# Designing a nanobody against a DUF1330 domain-containing protein

The target is a DUF1330 domain-containing protein from Mycobacteriaceae.

Target sequence: MTTLEPATLERFVAADPDGPVVMLNLLRFVPGGADKYMQYIQQFNSTGVGERYGVTIVYAGVGDPPVVTTGGPDWDMVVVVSYPSRKHFVQMINDPDYRRFENLRTEALAATILQPTRPMQ

Starting nanobody, numbered sequentially rather than by an antibody scheme: DVQLVESGGGLVQAGGSLRLSCAASGFTFSRADMYWGRQAPGKGREWVSFISSNGRLTAYASSVKGRFTISRDNAKNTLYLQMNNLKPEDTALYYCAKPPEYSLDPKYASWGQGTQVTVSS

The predicted pose of the binder on its target:
């Protein structure tokens, strides 16, 4: 997951160029990865990149043992994040301040899904 | 009202140990993620440790990893920080914090008043 393909980003933006996007983050950490993810959050907060691009945390939750699983990973955290547009997301991930600490997220994760959604209705 | 009252600070020799406590009230402690932060003289606030509401996820700043242990007792509404092998650079005002619901951003956290830890050489 560590590198987004340029063509994937182009399709992502083109699918809904002007509307808000809500990103589902499913996170499973490597051993010691929670430390790195907390460092990532601290850098995200201290640099102000979230405020710069209008990022809003809609929901954040820590995983309990799953009630039903059929061989998928147990998720350590679920974070739901709103962006004003897909372009704002792309601008954020390309921001020099963000790029300095982006690897803290990548190195923290054993498995992840970053799933764009559109609000229903 | 969120109430967080820290205790257990004091003066200790380098290499020594202290155990900090944080008594919590005014919210459902068992549903809250909690963290410890500190502020050294002339420095900004830094996070120290995090523990999820269910206790399954813990994280530590690199400066304290292996020396400090965060824990919680949800039945007693109490957060703990066991600090071992203390160093002069650990000297700081230590406070516990409750982030807002669905957030890990310490900027919006409710903070306790803090307990002073002073480590002499």
């Amino acid at each position: 997951m560590t590198t987004l393909e340029p063509a994937t980003l182009e399709r992502f933006v083109a699918a809904d160029p002007d509307g808000p996007v809500v990103m589902l983050n499913l996170l499973r950490f490597v051993p010691g990865g929670a430390d790195k993810y907390m460092q990532y959050i601290q850098q995200f907060n201290s640099t102000g990149v979230g405020e710069r691009y209008g990022v809003t945390i809609v929901y954040a939750g820590v995983g309990d043992p799953p009630v039903v699983t059929t061989g998928g990973p147990d998720w350590d955290m679920v974070v739901v994040v709103s962006y004003p547009s897909r372009k704002h997301f792309v601008q954020m991930i390309n921001d020099p301040d963000y790029r300095r600490f982006e690897n803290l997220r990548t190195e923290a994760l054993a498995a992840t899904i970053l799933q764009p959604t559109r609000p229903m209705q | 009202d969120v109430q967080l009252v820290e205790s257990g600070g004091g003066l200790v020799q380098a290499g020594g140990s202290l155990r900090l406590s944080c008594a919590a009230s005014g919210f459902t402690f068992s549903r809250a993620d909690m963290y410890w932060g500190r502020q050294a003289p002339g420095k900004g606030r830094e996070w120290v440790s995090f523990i999820s509401s269910n206790g399954r996820l813990t994280a530590y700043a690199s400066s304290v990893k292996g020396r400090f242990t965060i824990s919680r007792d949800n039945a007693k509404n109490t957060l703990y920080l066991q600090m071992n092998n203390l160093k002069p650079e650990d000297t700081a005002l230590y406070y516990c914090a409750k982030p807002p619901e669905y957030s890990l951003d310490p900027k919006y956290a409710s903070w306790g008043q803090g307990t002073q830890v002073t480590v002499s050489s």

All structures and effects described here come from computation, and none from experiment.

## 1. L57D/S103N

Problem: What happens when the starting binder takes L57D in CDR2 and S103N in CDR3?

Solution: Predicted binding is far weaker, and the variant has no reliable placement on the target. Binder L57 originally rests against target F29 and A34, while binder S103 has no lasting contact. A charged aspartate probably suits that nonpolar patch poorly, though the two replacements are not tested apart. The starting design remains the running best.

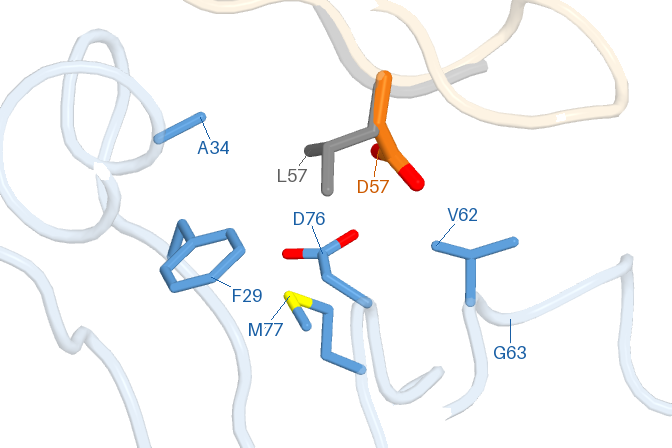
L57D is overlaid on the earlier pose near target F29 and A34, with the old side chain gray, the new one orange and target residues blue. In every panel, a dashed line is a polar contact in that particular model; the text counts only contacts that most of the models share.

## 2. P106L

Problem: How does the binder fare with P106L in CDR3?

Solution: It comes out ahead in the prediction. The proline only grazes target N45, and the leucine only grazes target Q42, so contacts do not explain the gain. Removing proline's backbone constraint may let the loop settle more comfortably. P106L is carried forward.

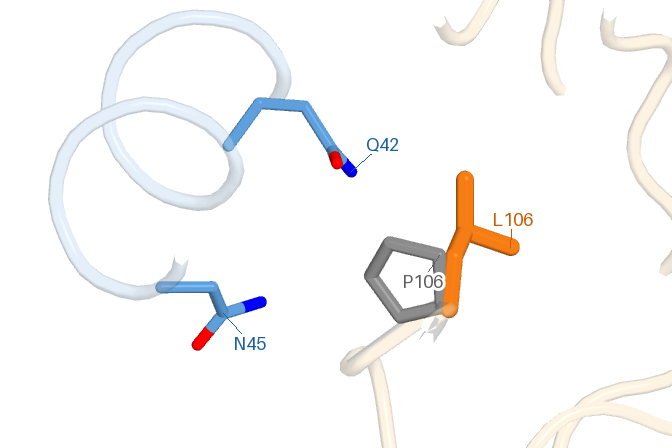
P106L is shown with target Q42 and N45.

## 3. N54S/R56Y/A59Y/D105N

Problem: What follows from N54S/R56Y/A59Y in CDR2 together with D105N in CDR3?

Solution: The set is predicted to destabilize the complex greatly and is dropped. In the running best, binder N54 hydrogen-bonds to target D64 and the backbone of G63. Binder R56 lies against target P65, binder A59 against target A34 and M38, and binder D105 against target N45. The variant gives no trustworthy pose for comparison. Tyrosine may be too large for alanine's place beside the target helix, but any of the replacements could contribute.

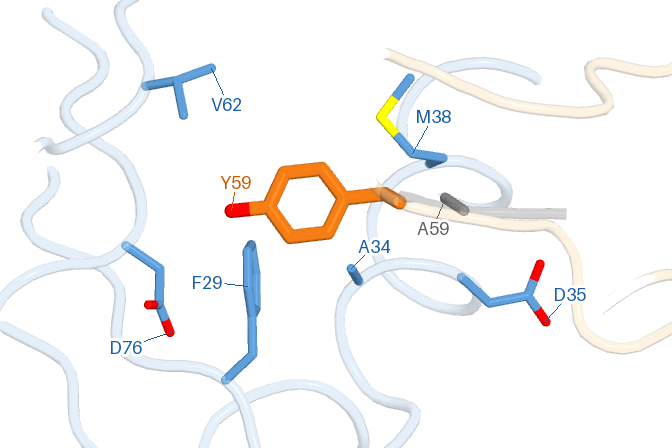
A59Y is shown with target residues including A34, D35 and M38.

## 4. S53W/R56I/T58M/D105S

Problem: What is the effect of S53W/R56I/T58M, which makes CDR2 more hydrophobic, combined with D105S in CDR3?

Solution: This variant falls far behind in the prediction and is not kept. Beforehand, binder S53 brushes target V62 and binder T58 brushes target A34 and D35, while binder R56 and D105 meet target P65 and N45, respectively. Afterward, the binding arrangement is too uncertain to trace the loss to any one replacement.

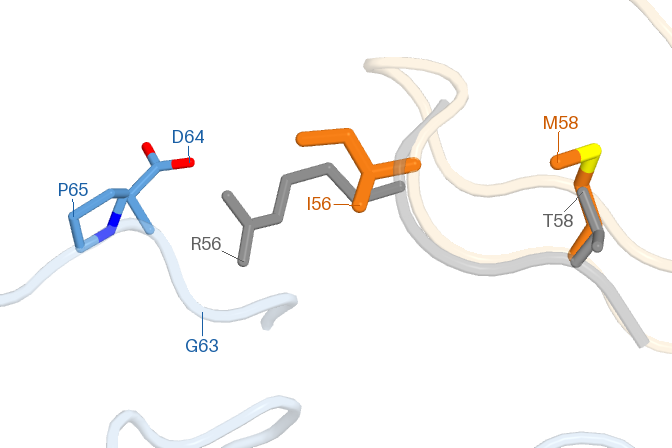
R56I and T58M are shown with target G63, D64 and P65.

## 5. L57Y

Problem: How does L57Y, which puts an aromatic ring in CDR2, compare with the running best?

Solution: It is predicted to be very harmful. Leucine sits against target F29, whereas tyrosine also reaches target A34, V62 and D76, hydrogen-bonding to the last. Elsewhere, binder R56 leaves target P65, binder A59 trades target A34 for D35, and binder Y102 and L104 gain contact with target A60.

The larger ring may push CDR2 out of its preferred seat. Added contacts evidently need not mean a better fit, and L57 stays.

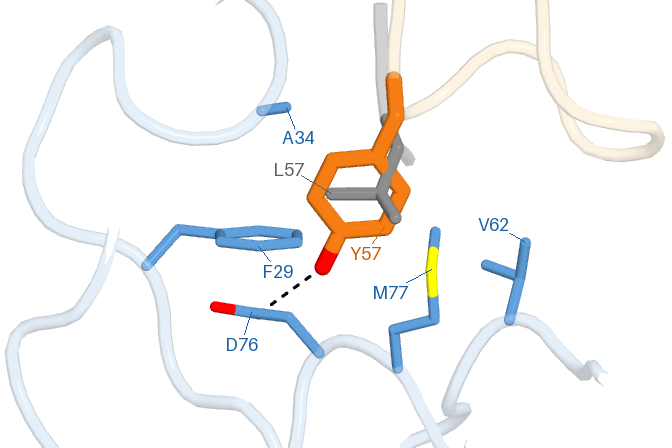
L57Y is shown among target F29, A34, V62, D76 and M77.

## 6. N54F/D105L

Problem: What happens when N54F/D105L makes a polar position nonpolar in both CDR2 and CDR3?

Solution: Predicted binding is about the same, so the running best stands. Binder F54 gives up the hydrogen bonds to target G63 and D64 and finds no stable partner. Binder L105 keeps target N45 and adds target I57. Binder Y35 gains a hydrogen bond to target Q42, binder Y102 and L104 engage target A60, and binder R56 loses target P65. These gains and losses may cancel.

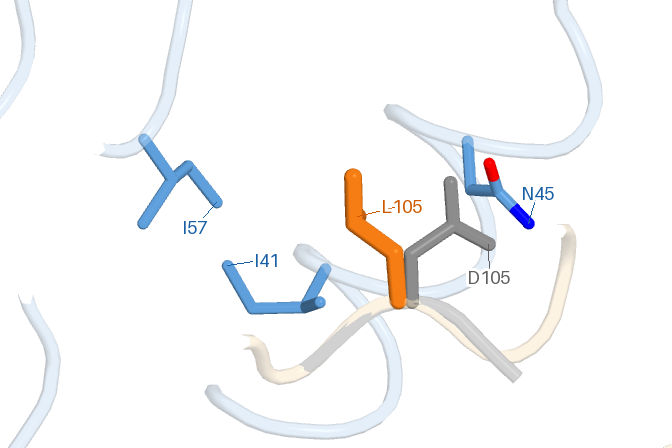
D105L is shown with target I41, N45 and I57.

## 7. E101K/L104F

Problem: Within CDR3, what does E101K/L104F do by reversing a charge and enlarging a hydrophobic side chain?

Solution: The pair is predicted to stabilize the complex and joins the running best. Binder position 101 has no persistent contact either way. At 104, leucine touches target I41, while phenylalanine also reaches target A60 and M77. Binder Y102 gains packing against target A60 too.

The ring plausibly fills a nonpolar space between the target's helix and strands. Neither replacement is tried alone, however, so the charge reversal may also matter.

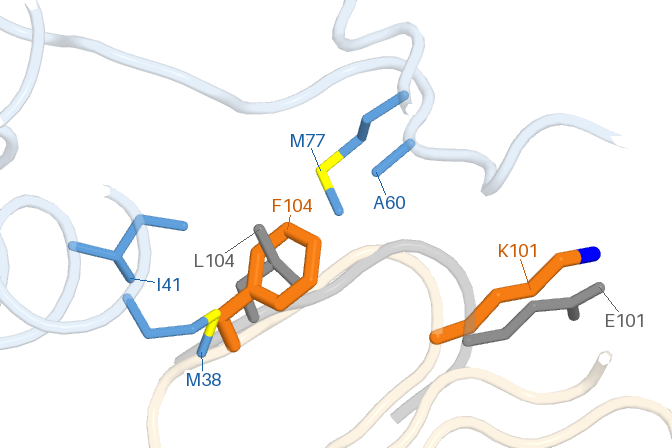
L104F and E101K are shown with target M38, I41, A60 and M77.

## 8. S52R/N54Y

Problem: How does CDR2 respond to the larger side chains of S52R/N54Y?

Solution: Predicted binding is much weaker, and the pair is discarded. Binder S52 normally nestles against target V62, close to the hydrogen bonds from binder N54 to target G63 and D64. The variant cannot be placed with confidence. Since variant 6 tolerates a ring at 54, crowding by arginine at 52 is a reasonable but unproven explanation.

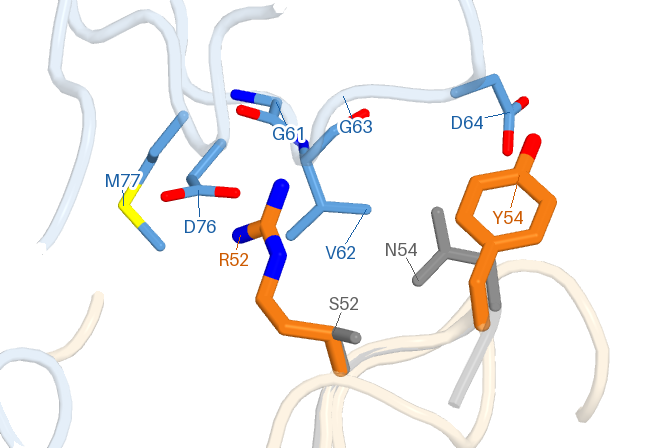
N54Y and S52R are overlaid on the earlier pose near target V62, G63 and D64.

## 9. S52L/R56H/A59L/Y102F

Problem: Where does S52L/R56H/A59L in CDR2, with Y102F in CDR3, leave the design?

Solution: It comes out far behind in the prediction, with no dependable pose, and the running best is unchanged. Each original residue touches the target: S52 at target V62, R56 at target P65, A59 at target A34 and M38, and Y102 along target V58, Y59 and A60. Leucine may overfill the small sites at 52 and 59, but this variant cannot separate the causes.

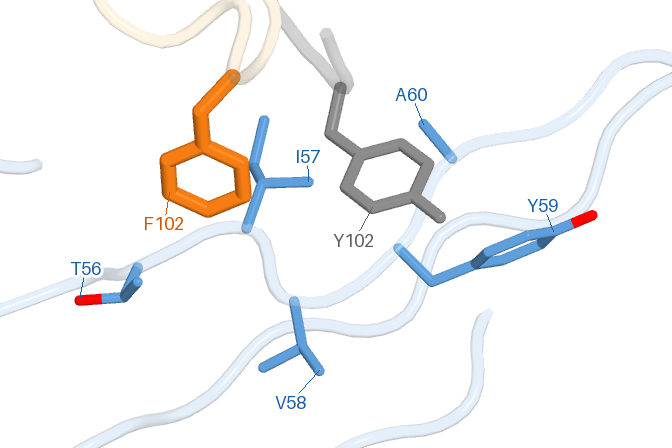
Y102F is overlaid on the earlier pose beside target V58, Y59 and A60.

## 10. D105N

Problem: What does D105N, which removes a negative charge from CDR3, do alone?

Solution: It is predicted to be harmless, with no clear benefit, and is not adopted here. Aspartate and the similarly shaped asparagine both lie against target N45, which suggests that this contact does not need the charge.

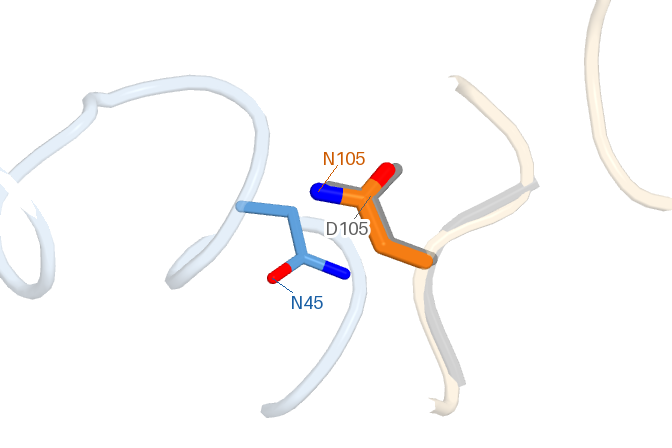
D105N is shown beside target N45.

## 11. T58K

Problem: What comes of adding a positive charge to CDR2 with T58K?

Solution: The variant is roughly level in the prediction, and the running best holds. Threonine and lysine alike only skim target A34 and D35. Although lysine can pair with aspartate, no salt bridge appears here.

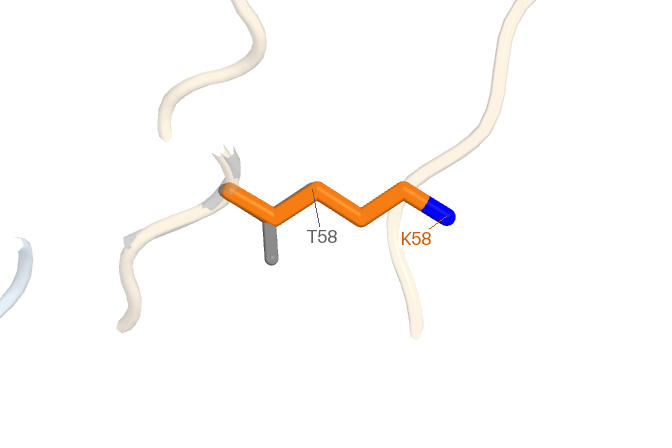
T58K is shown with no target residue near enough to draw.

## 12. Y35H/S52I/N54Y/D105Y

Problem: How does Y35H/S52I/N54Y/D105Y, spanning all three CDRs, affect the complex?

Solution: It is predicted to destabilize the complex severely and is set aside. Binder Y35 leans on target M38, but histidine makes only glancing contact with target M38 and Q42. Binder I52 retains target V62, which binder Y54 also touches in place of the hydrogen bonds to target G63 and D64. Binder Y105 spreads from target N45 onto I41, F44 and I57.

Other contacts form at target Q39 and E51, yet binder L57 loses target F29 and D76, and binder A59 loses target A34. Disturbed CDR2 packing may outweigh the gains.

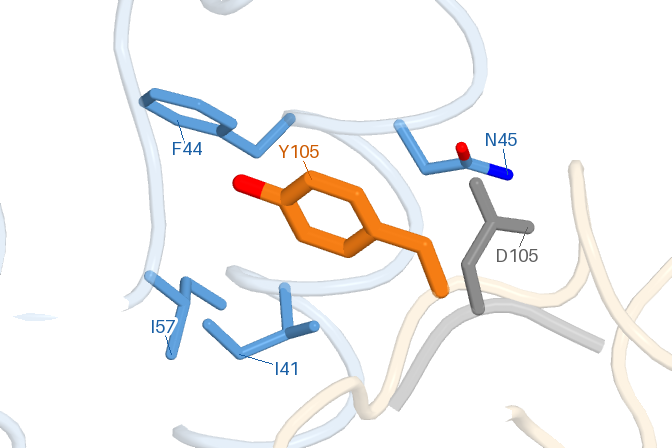
D105Y is shown with target I41, F44, N45 and I57.

## 13. T58K/P99G/P100A/D105N

Problem: What happens when T58K and D105N return alongside P99G/P100A in CDR3?

Solution: Predicted binding is stronger, and all four replacements are carried forward. The contacts do not reveal why: binder K58 still skims target A34 and D35, binder N105 still meets target N45, and positions 99 and 100 have no regular partner before or after.

Because T58K and D105N are each neutral alone, losing the prolines may help by relaxing CDR3. An effect of the whole combination is also possible.

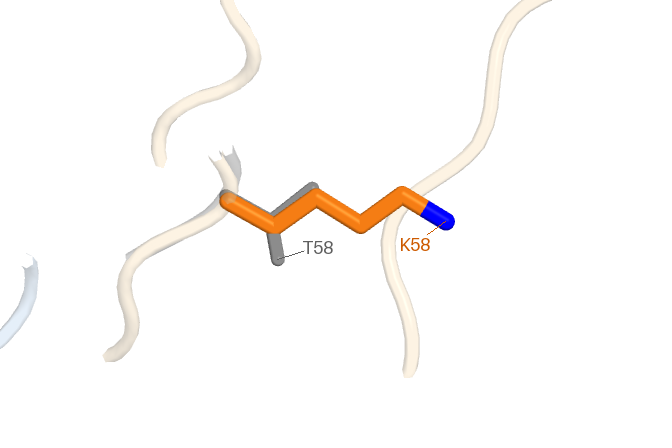
T58K is shown without target residues, as none lies close enough.

## 14. D33N

Problem: Does neutralizing a CDR1 charge with D33N change the prediction?

Solution: Predicted binding hardly moves, so D33 is retained. Either side chain makes only faint contact with target V62, consistent with a peripheral position where this charge matters little.

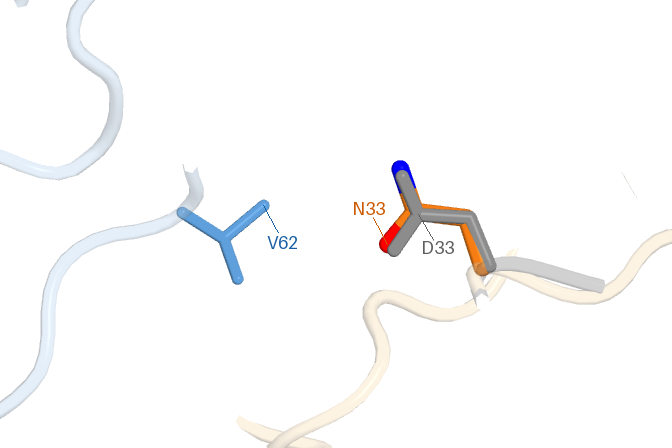
D33N is shown with target V62.

## 15. S53R/Y102F

Problem: How does S53R/Y102F fare, lengthening a CDR2 side chain and removing a CDR3 hydroxyl?

Solution: The pair is predicted to be very harmful and is not kept. Binder R53 presses against target V62, which serine only brushes. Binder F102 holds target Y59 but loses tyrosine's contacts with target V58 and A60. Bulk or charge at 53, or reduced packing along the strand, could account for the loss.

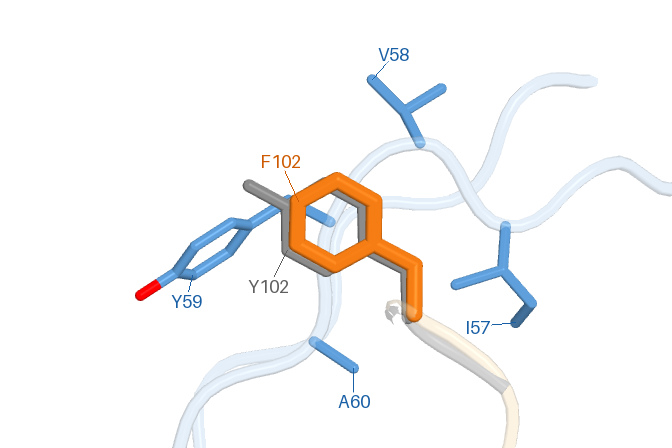
Y102F is shown with target I57, V58, Y59 and A60.

## 16. Y102F

Problem: What does Y102F in CDR3 do by itself?

Solution: It is predicted to be essentially neutral, and the running best keeps tyrosine. Phenylalanine loses target V58 but stays against target Y59 and A60, so the hydroxyl seems dispensable. This points to S53R, alone or through the pairing, as the source of the loss in variant 15.

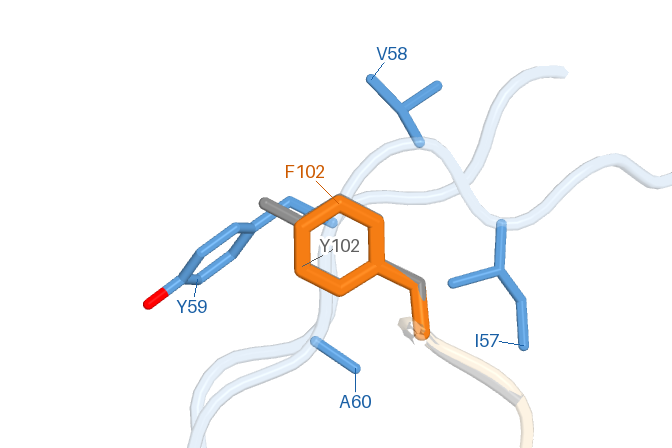
Y102F is shown alongside target residues I57 through A60.

## 17. S53I

Problem: What is the result of S53I, which places a branched hydrophobic side chain in CDR2?

Solution: The variant comes out behind in the prediction, and serine stays. Isoleucine loses the light contact with target V62, and neighboring binder N54 loses its hydrogen bond to the backbone of target G63. Variant 6 gives up that bond without net cost, so the cause may be a broader distortion of the loop. A preference for a small residue at 53 would also fit the tryptophan and arginine variants.

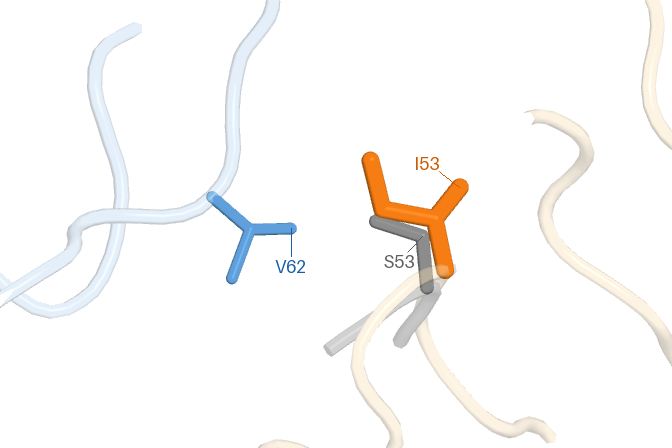
S53I is shown with target V62.

## The final design and what the target wants

The overall best is variant 13, which carries T58K/P99G/P100A/E101K/L104F/D105N/P106L. Its predicted binding is far stronger than that of the start, and its interface is modelled with confidence.

Final sequence: DVQLVESGGGLVQAGGSLRLSCAASGFTFSRADMYWGRQAPGKGREWVSFISSNGRLKAYASSVKGRFTISRDNAKNTLYLQMNNLKPEDTALYYCAKGAKYSFNLKYASWGQGTQVTVSS

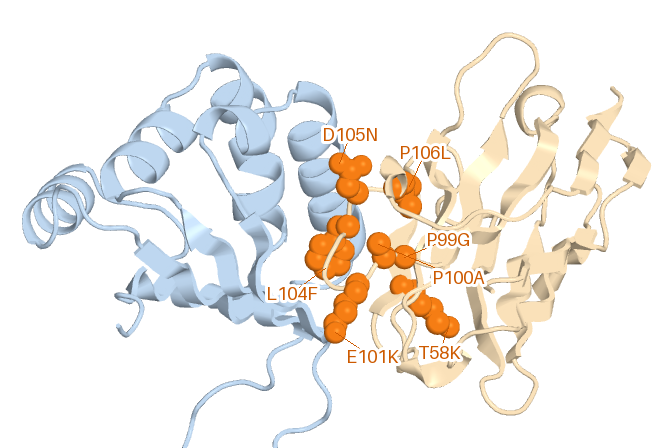
The final complex is shown with the target pale blue, the binder pale orange and the side chains that differ from the start as orange spheres.

In CDR3, the predictions favor aromatic side chains at 102 and 104. Binder Y102 follows the target strand at V58, Y59 and A60, and phenylalanine serves about as well. Binder F104, introduced together with K101, covers the nonpolar target residues I41, I57, A60 and M77. Position 105 meets target N45 with either aspartate or asparagine, and the variants that remove this loop's prolines are favored.

In CDR2, the predictions favor keeping the original fit: small residues at 52 and 53 near target V62, leucine at 57 against target F29 and D76, and alanine at 59 against target A34 and M38. Binder N54 supplies hydrogen bonds to target G63 and D64, though one variant replaces it without net loss. Binder R56 rests on target P65 and forms a salt bridge with target D64.

The target helix is also held by binder residues that are never varied. Aromatic W47 and F50 cover target M38, while the Y60 backbone and the positive K65 engage target D35.

The predictions argue against tyrosine and probably aspartate at binder 57, and against bulk at 53. Larger residues at 52 and 59 also look unfavorable, although that evidence comes only from combined replacements. Overall, they favor extending hydrophobic contact from CDR3 while leaving the close packing of CDR2 intact.